# Antibody variants against a cytosolic protein from Sporosarcina

The target is a cytosolic protein from Sporosarcina: MNEFYDVLQLLKKFGVIIYTGNKRQDSIVMESEVKELYDHQFIDKQTYLQALLVLRREINKNDVR

The starting antibody Fv, numbered sequentially along each chain: VH: QVQLVQSGAEVKKPGSSVKVSCKASGYTFTNYEMNWVRQAPGQGLEYLGIIDPRAGDTNYNEKFKGRVTITADKSTSTAYMELSSLRSEDTAVYYCARTWDLMTLVDLAFDVWGQGTMVTVSS VL: DVVMTQSPLSLPVTLGQPASISCRSSQSLLDSNGNNQLYWFQQRPGQSPRRLIYQASKRSSGVPDRFSGSGSGTDFTLKISRVEAEDVGVYYCMQDEMSTTTFGQGTKLEIK

Structure prediction before any mutation:
């Protein structure tokens, strides 16, 4: 789990399709969806935390100005 | 030094609520999740739930869902556990324990425990 | 939930002799990184639990080398090579691989 695309593929495996056309906005929605998978025990703690790290990095890219 | 200091012992009546505090020091509170665990007299450890203090996100043991509420105050580095509709079987020592650093992904789960808070539920 | 089963539940041991505690999980504790999310705790009488072993086999800081953990997947063992008087207490295994943490029932170690 290293990149934004990896998190998209994870969510797709569980039938979750995220598309708003904006990576930052999509990452915010994806964080909630990944948490739902973790809370319902579909993914392990390590997978959840790696996804969070990737998504938060995407969200923060646009704050570097 | 890393330390978790909990509030003092409480005596409660059935049907009431209790709120236990856990004050963290010696580390960045928002980098770690906080767990709550209890132990009835002479019994084993029982997991209650966890909070991520950054967003306030929680996850509870299903056995206690609806009765347990875990919160955190970032400004005071303090986590709270509230248990409602108390019964005599809720008599236990309640512990807070931190888990790993989300920034480094080093899993130090339950590496530091609070001293425990005795909650006695009796009529 | 992942069920953690310890054996024995009571373990009388002669000073200086080895001790072994078994822990079995109802599903694999091997995470997506290849680490077993299995932990061992010691609780001395009247004290908070103390973490002994993390990731099945790694000793926490300050834990004597007479404590060792082993196992993978669903079967794990805590060993004490030579039991000392200070080792009296209850030992718990714990899983932290999924969102709900669960403990074994505990093994009470007593000196005979």
């Amino acid at each position: 789990m290293n990149e934004f695309y990896d998190v998209l593929q994870l969510l797709k495996k569980f039938g979750v399709i995220i598309y708003t056309g904006n990576k930052r906005q999509d990452s915010i929605v994806m964080e909630s969806e990944v948490k739902e998978l973790y809370d319902h025990q579909f993914i392990d703690k390590q997978t959840y935390l790696q996804a969070l790290l990737v998504l938060r990095r995407e969200i923060n890219k646009n704050d570097v100005r | 030094q890393v330390q978790l200091v909990q509030s003092g012992a409480e005596v409660k009546k059935p049907g009431s609520s209790v709120k236990v505090s856990c004050k963290a020091s010696g580390y960045t509170f928002t980098n770690y999740e906080m767990n709550w665990v209890r132990q009835a007299p002479g019994q084993g450890l029982e997991y209650l739930g966890i909070i991520d203090p950054r967003a306030g996100d929680t996850n509870y043991n299903e056995k206690f869902k609806g009765r347990v509420t875990i919160t955190a105050d970032k400004s005071t580095s303090t986590a709270y556990m509230e248990l409602s509709s108390l019964r005599s079987e809720d008599t236990a020592v309640y512990y807070c324990a931190r888990t790993w650093d989300l920034m480094t992904l080093v899993d130090l789960a339950f590496d530091v425990w609070g001293q425990g808070t005795m909650v006695t539920v009796s009529s | 939930d992942v069920v953690m089963t310890q054996s024995p539940l009571s373990l009388p041991v002669t000073l200086g002799q080895p001790a072994s505690i078994s822990c079995r999980s109802s599903q694999s504790l091997l995470d997506s990184n290849g680490n077993n999310q299995l932990y061992w705790f010691q609780q001395r009488p009247g004290q908070s639990p103390r973490r002994l072993i993390y990731q099945a086999s790694k000793r926490s800081s300050g834990v004597p080398d007479r404590f060792s953990g082993s196992g993978s997947g669903t079967d794990f063992t805590l060993k004490i090579s030579r039991v000392e008087a200070e080792d009296v207490g209850v030992y718990y295994c714990m899983q932290d691989e999924m969102s709900t943490t669960t403990f074994g029932q505990g093994t009470k170690l007593e000196i005979k």

Every structure and effect described here comes from a computed prediction of the interface, not from a measurement.

## The heavy loops and light CDR3

What is the binding consequence of heavy p.Asp52Lys + p.Leu105Gly?

Predicted binding is about the same, so the start remains the working design. Heavy position 52 trades a faint contact with target Arg56 for one with target Tyr48, and glycine gives up the packing of heavy Leu105 against target Leu53. The antibody also shifts, bringing heavy Met103 onto that leucine, which may compensate.

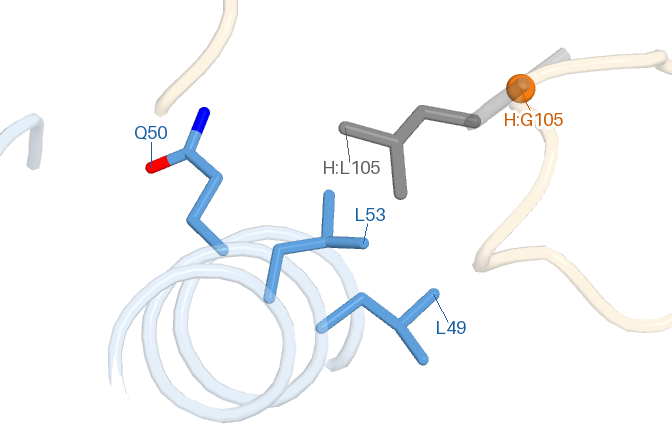
Heavy p.Leu105Gly is shown with the old side chain in gray, the new residue in orange and target Leu49, Gln50 and Leu53 in blue. Each close-up shows one of several predicted models, with close polar atoms joined by dashes; only those that persist from model to model count as bonds in the text.

Does heavy p.Asp52Thr + p.Asn59Asp damage the interface?

Yes, predicted binding suffers, and both edits are dropped. Beforehand, heavy Asp52 and Asn59 in CDR2 only graze target Arg56 and Asp39, respectively. A new acid near Asp39 could be repelled, but the variant cannot be placed reliably, so this remains a guess.

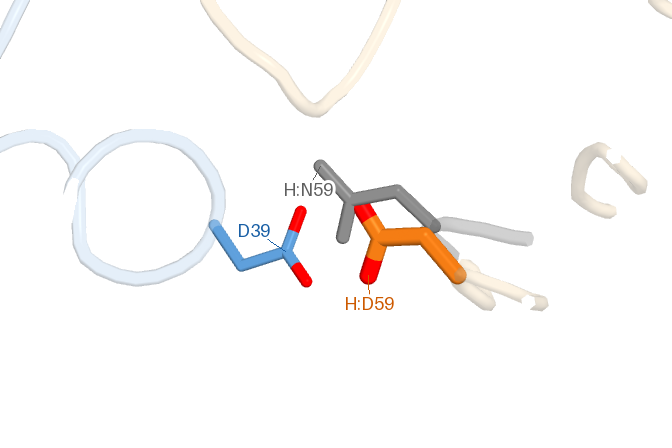
Heavy p.Asn59Asp is shown with target Asp39.

Could heavy p.Arg54Glu + light p.Glu97Leu weaken the interaction?

Unlikely; it is predicted to strengthen it greatly, and the pair enters the working design. Heavy Arg54 sits near target Arg56, and light Glu97 near target Asp44, each facing its own charge. Afterwards, heavy Glu54 just reaches Arg56, while light Leu97 keeps the main-chain hydrogen bond to target Lys45. Relief of repulsion is a plausible cause, though neither edit can be credited alone.

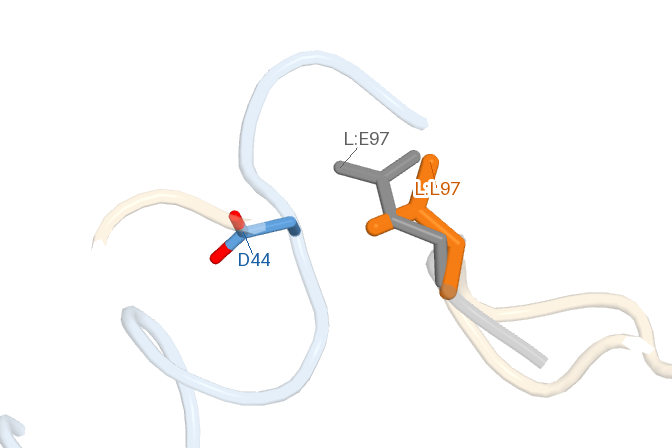
Light p.Glu97Leu is shown with target Asp44.

What does heavy p.Glu54Ile mean for binding?

Predicted binding is enhanced, and the edit is kept. Where glutamate hardly meets target Arg56, isoleucine rests against it. Arginine has a hydrocarbon stem as well as a charged tip, and nonpolar packing seems to serve better here than a loosely placed opposite charge.

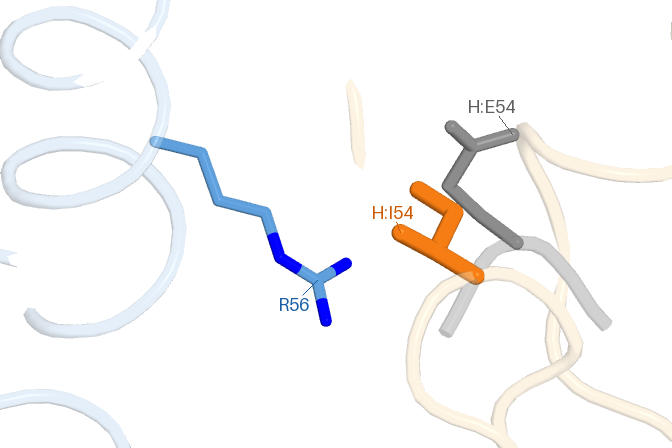
Heavy p.Glu54Ile is shown with target Arg56.

Does heavy p.Ile54Asp + light p.Met98Arg harm the interface?

Yes, modelled binding suffers badly, and the working design stands. Aspartate loses the packing on target Arg56. Light Met98 lies against target Gln41, Ile43 and Asp44, whereas arginine hydrogen-bonds to target Tyr38 and Gln41 but leaves Ile43. The new bonds may not repay the lost nonpolar contact at one or both sites.

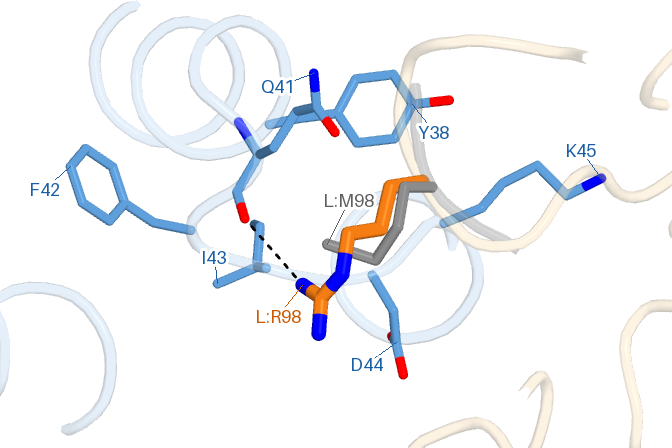
Light p.Met98Arg is shown with target Tyr38 and the stretch from Gln41 to Lys45.

Could heavy p.Asp57Tyr + p.Met103Tyr weaken the interaction?

Unlikely; it is expected to stay similar, and neither edit is kept. Heavy Tyr57 retains the aspartate's contact with target Lys35 and adds packing and a hydrogen bond to target Glu31. Heavy position 103 only skims target Leu53 with either side chain. The added contacts bring no evident net benefit.

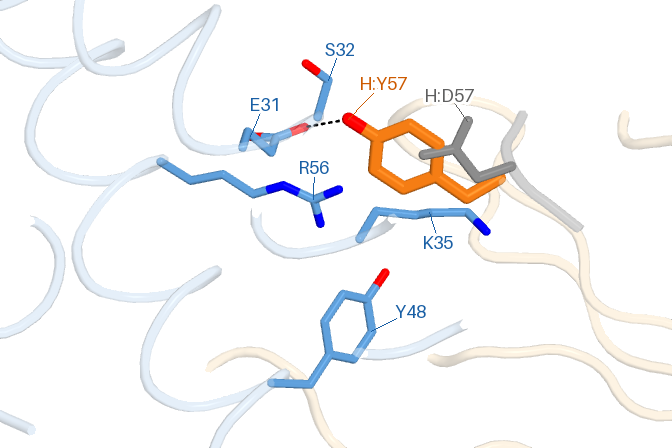
Heavy p.Asp57Tyr is shown with target residues including Glu31 and Lys35.

## Around the target loop from Gln41 to Asp44

How does light p.Ser32Tyr affect binding?

Predicted binding is sharply reduced, so serine stays. In CDR1, light Ser32 hydrogen-bonds to target Asp44 and Thr47 through its hydroxyl, and to Asp44 through its backbone. Tyrosine keeps only the backbone bond, probably because its hydroxyl sits too far out to reach the same partners.

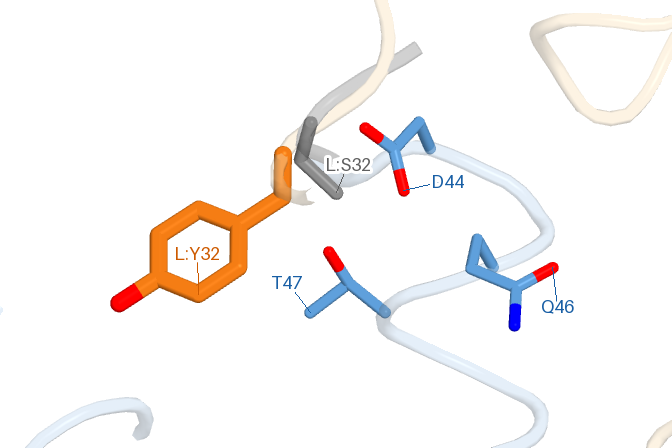
Light p.Ser32Tyr is shown with target Asp44, Gln46 and Thr47.

Does light p.Asp96Gln damage the interface?

No, predicted binding holds, though the edit is not carried forward. Light Asp96 in CDR3 lies against target Lys45 and forms a salt bridge with it. Glutamine preserves the packing without the charge, which suggests that this particular bridge contributes little.

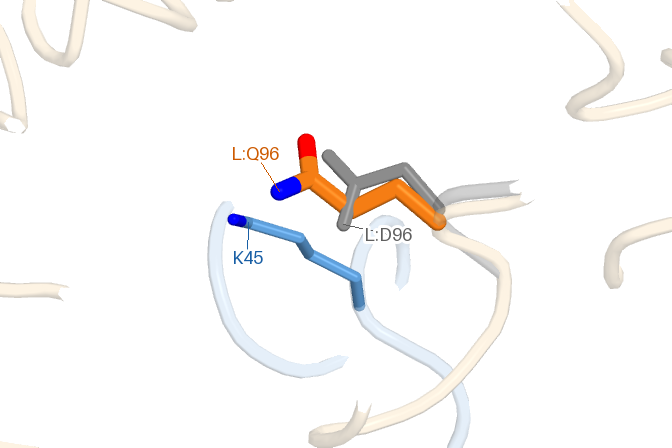
Light p.Asp96Gln is shown with target Lys45.

Could heavy p.Leu105Ile + light p.Leu97Phe weaken the interaction?

Yes, it is predicted to weaken it greatly, and both leucines stay. Heavy Leu105 in CDR3 spans Leu49, Gln50 and Leu53 on a target helix, but isoleucine, which branches nearer the backbone, reaches only Leu53. Light Phe97 keeps the main-chain bond to target Lys45 and presses against target Asp44. Lost helix coverage, an aromatic ring beside an acid, or both could be responsible.

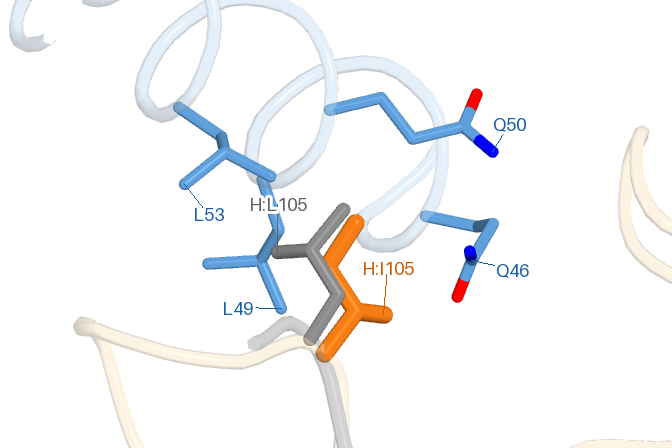
Heavy p.Leu105Ile is shown with target Gln46, Leu49, Gln50 and Leu53.

What is the binding consequence of light p.Asp31Asn + p.Ser99Ile?

Computed binding is enhanced, and both edits join the working design. Light position 31 stays at the fringe of target Asp44 and Gln46 but sheds its negative charge. Light Ile99 gives up serine's hydrogen bond to the backbone of target Tyr38 and extends its packing from that residue to Asp39 and Gln41. Broader packing or less repulsion may explain the gain, which comes even as light Asp96 loses its salt bridge.

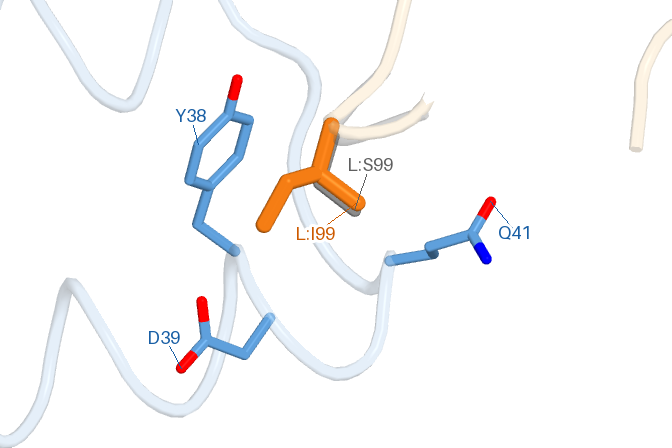
Light p.Ser99Ile is shown with target Tyr38, Asp39 and Gln41.

Does light p.Asn31Asp + p.Met98Leu harm the interface?

Yes, binding is expected to suffer, and the pair is set aside. Light Asp31 returns a negative charge to the vicinity of target Asp44, still with little contact. Light Leu98 touches Asp44 but lacks methionine's reach to target Gln41 and Ile43. Either change could be costly, and this round does not separate them.

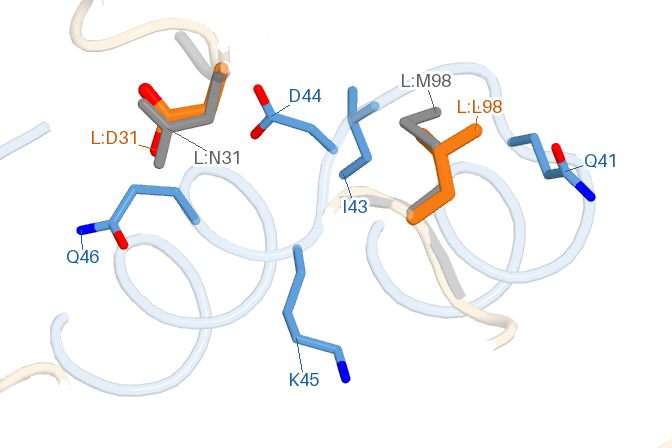
Light p.Asn31Asp + p.Met98Leu is shown with target Gln41, Ile43, Asp44, Lys45 and Gln46.

Could light p.Leu97Lys + p.Met98Leu weaken the interaction?

Yes, the modelled interaction is weaker, so the working design is unchanged. Light Lys97 keeps the main-chain bond to target Lys45 and lies against target Asp44 without forming a salt bridge. Light Leu98 again loses target Gln41 and Ile43. The repeated loss suggests that methionine's long, flexible chain suits this loop, although leucine is not tested alone.

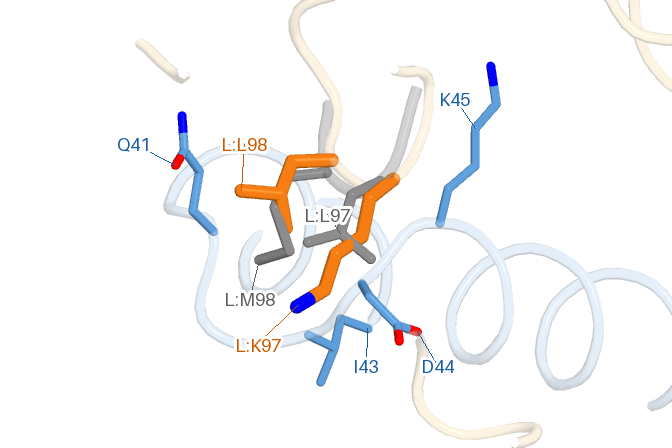
Light p.Leu97Lys + p.Met98Leu is shown with target Gln41, Ile43, Asp44 and Lys45.

What does heavy p.Thr28Tyr + light p.Thr100Pro mean for binding?

Predicted binding is greatly reduced, and neither edit is kept. Heavy position 28 in CDR1 has no lasting target contact before or after, and light position 100 only brushes target Gln41 in both forms. These contacts do not explain the drop. Proline may distort light CDR3, since neighbouring Ile99 loses its packing on target Gln41.

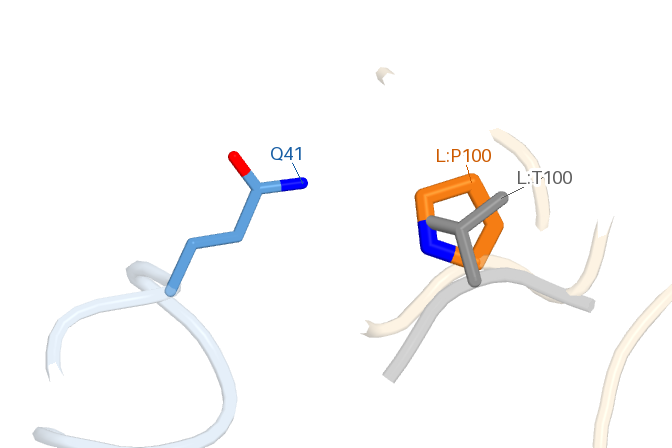
Light p.Thr100Pro is shown with target Gln41.

Does light p.Asn31Arg damage the interface?

Yes, computed binding suffers severely, and asparagine stays. Light Asn31 makes only glancing contact, whereas arginine forms a salt bridge with target Asp44 and hydrogen bonds to target Gln46 and Thr47. However, light Ser32 loses its bonds to Asp44, and heavy Glu33 loses a salt bridge with target Lys45. The long side chain appears to displace interactions worth more than those it adds.

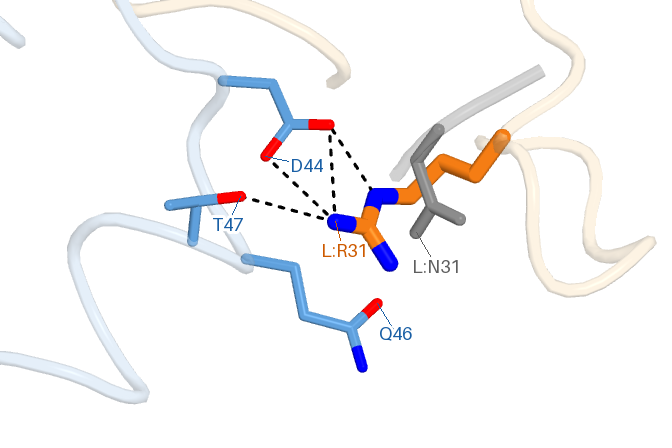
Light p.Asn31Arg is shown with target Asp44, Gln46 and Thr47.

## The heavy chain and the target's lysines

Could heavy p.Asp57Ser weaken the interaction?

Unlikely; it is predicted to stay similar, and aspartate is retained. Both side chains rest against target Lys35. Together with the earlier tyrosine variant, this suggests that heavy position 57 needs neither a negative charge nor a particular size.

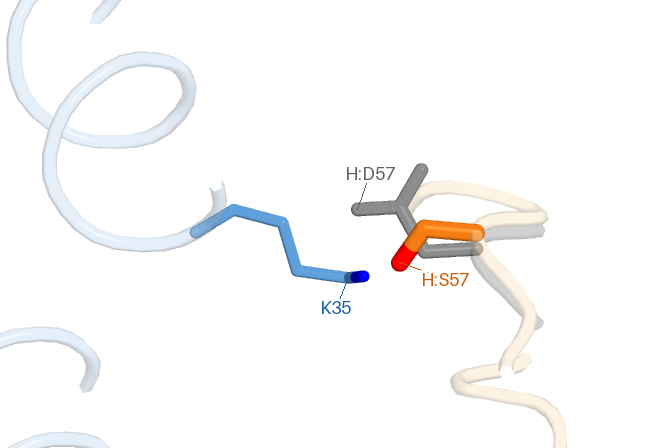
Heavy p.Asp57Ser is shown with target Lys35.

How does heavy p.Thr99Asp affect binding?

Predicted binding is enhanced, and the edit is kept. Threonine at this CDR3 position scarcely reaches target Lys45, while aspartate forms a salt bridge with it. Light Asp96 also regains its bridge to that lysine as heavy Glu33 loses its own. The rearranged acids probably accommodate the lysine's positive charge better.

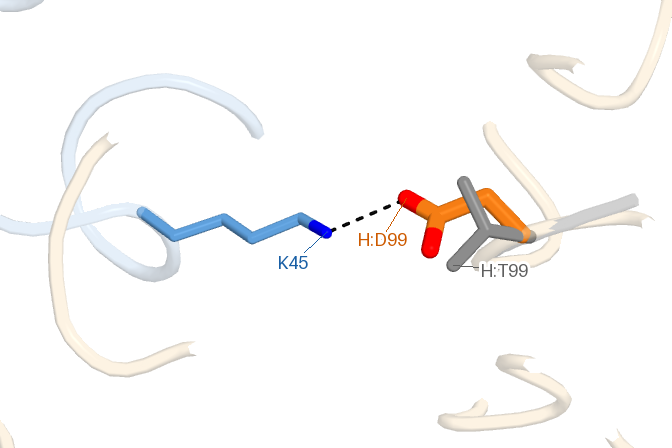
Heavy p.Thr99Asp is shown with target Lys45.

## The interface as a whole

The best design overall carries heavy p.Arg54Ile + p.Thr99Asp and light p.Asp31Asn + p.Glu97Leu + p.Ser99Ile. It is predicted to bind far better than the start, with a confidently modelled interface.

Its sequence is: VH: QVQLVQSGAEVKKPGSSVKVSCKASGYTFTNYEMNWVRQAPGQGLEYLGIIDPIAGDTNYNEKFKGRVTITADKSTSTAYMELSSLRSEDTAVYYCARDWDLMTLVDLAFDVWGQGTMVTVSS VL: DVVMTQSPLSLPVTLGQPASISCRSSQSLLNSNGNNQLYWFQQRPGQSPRRLIYQASKRSSGVPDRFSGSGSGTDFTLKISRVEAEDVGVYYCMQDLMITTTFGQGTKLEIK

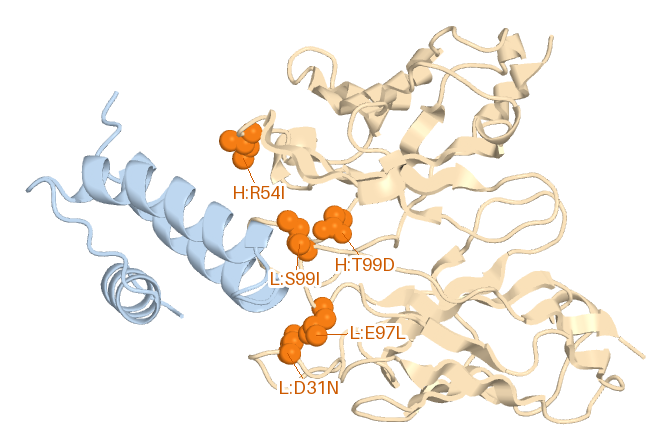
The whole complex is shown with the target in pale blue, the antibody in pale orange and the side chains that differ from the start as orange spheres.

The predictions favor a polar centre around target Asp44 and Lys45. An acid at heavy position 99 pairs with Lys45, the backbone of light Leu97 bonds to the same residue, and the small hydroxyl side chain of light Ser32 engages target Asp44 and Thr47.

Around that centre they favor nonpolar packing: heavy Ile54 on target Arg56, heavy Trp100 (never varied) and Leu105 along the target helix from Lys45 to Leu53, and light Met98 and Ile99 across the target stretch from Tyr38 to Asp44. Heavy position 57 and light position 96 tolerate losing their charge.

They disfavor a bulky arginine at light position 31 or tyrosine at light position 32. On the less certain evidence of paired edits, they also argue against like charges facing target Arg56 or Asp44, phenylalanine or lysine at light position 97, replacing light Met98, and proline at light position 100.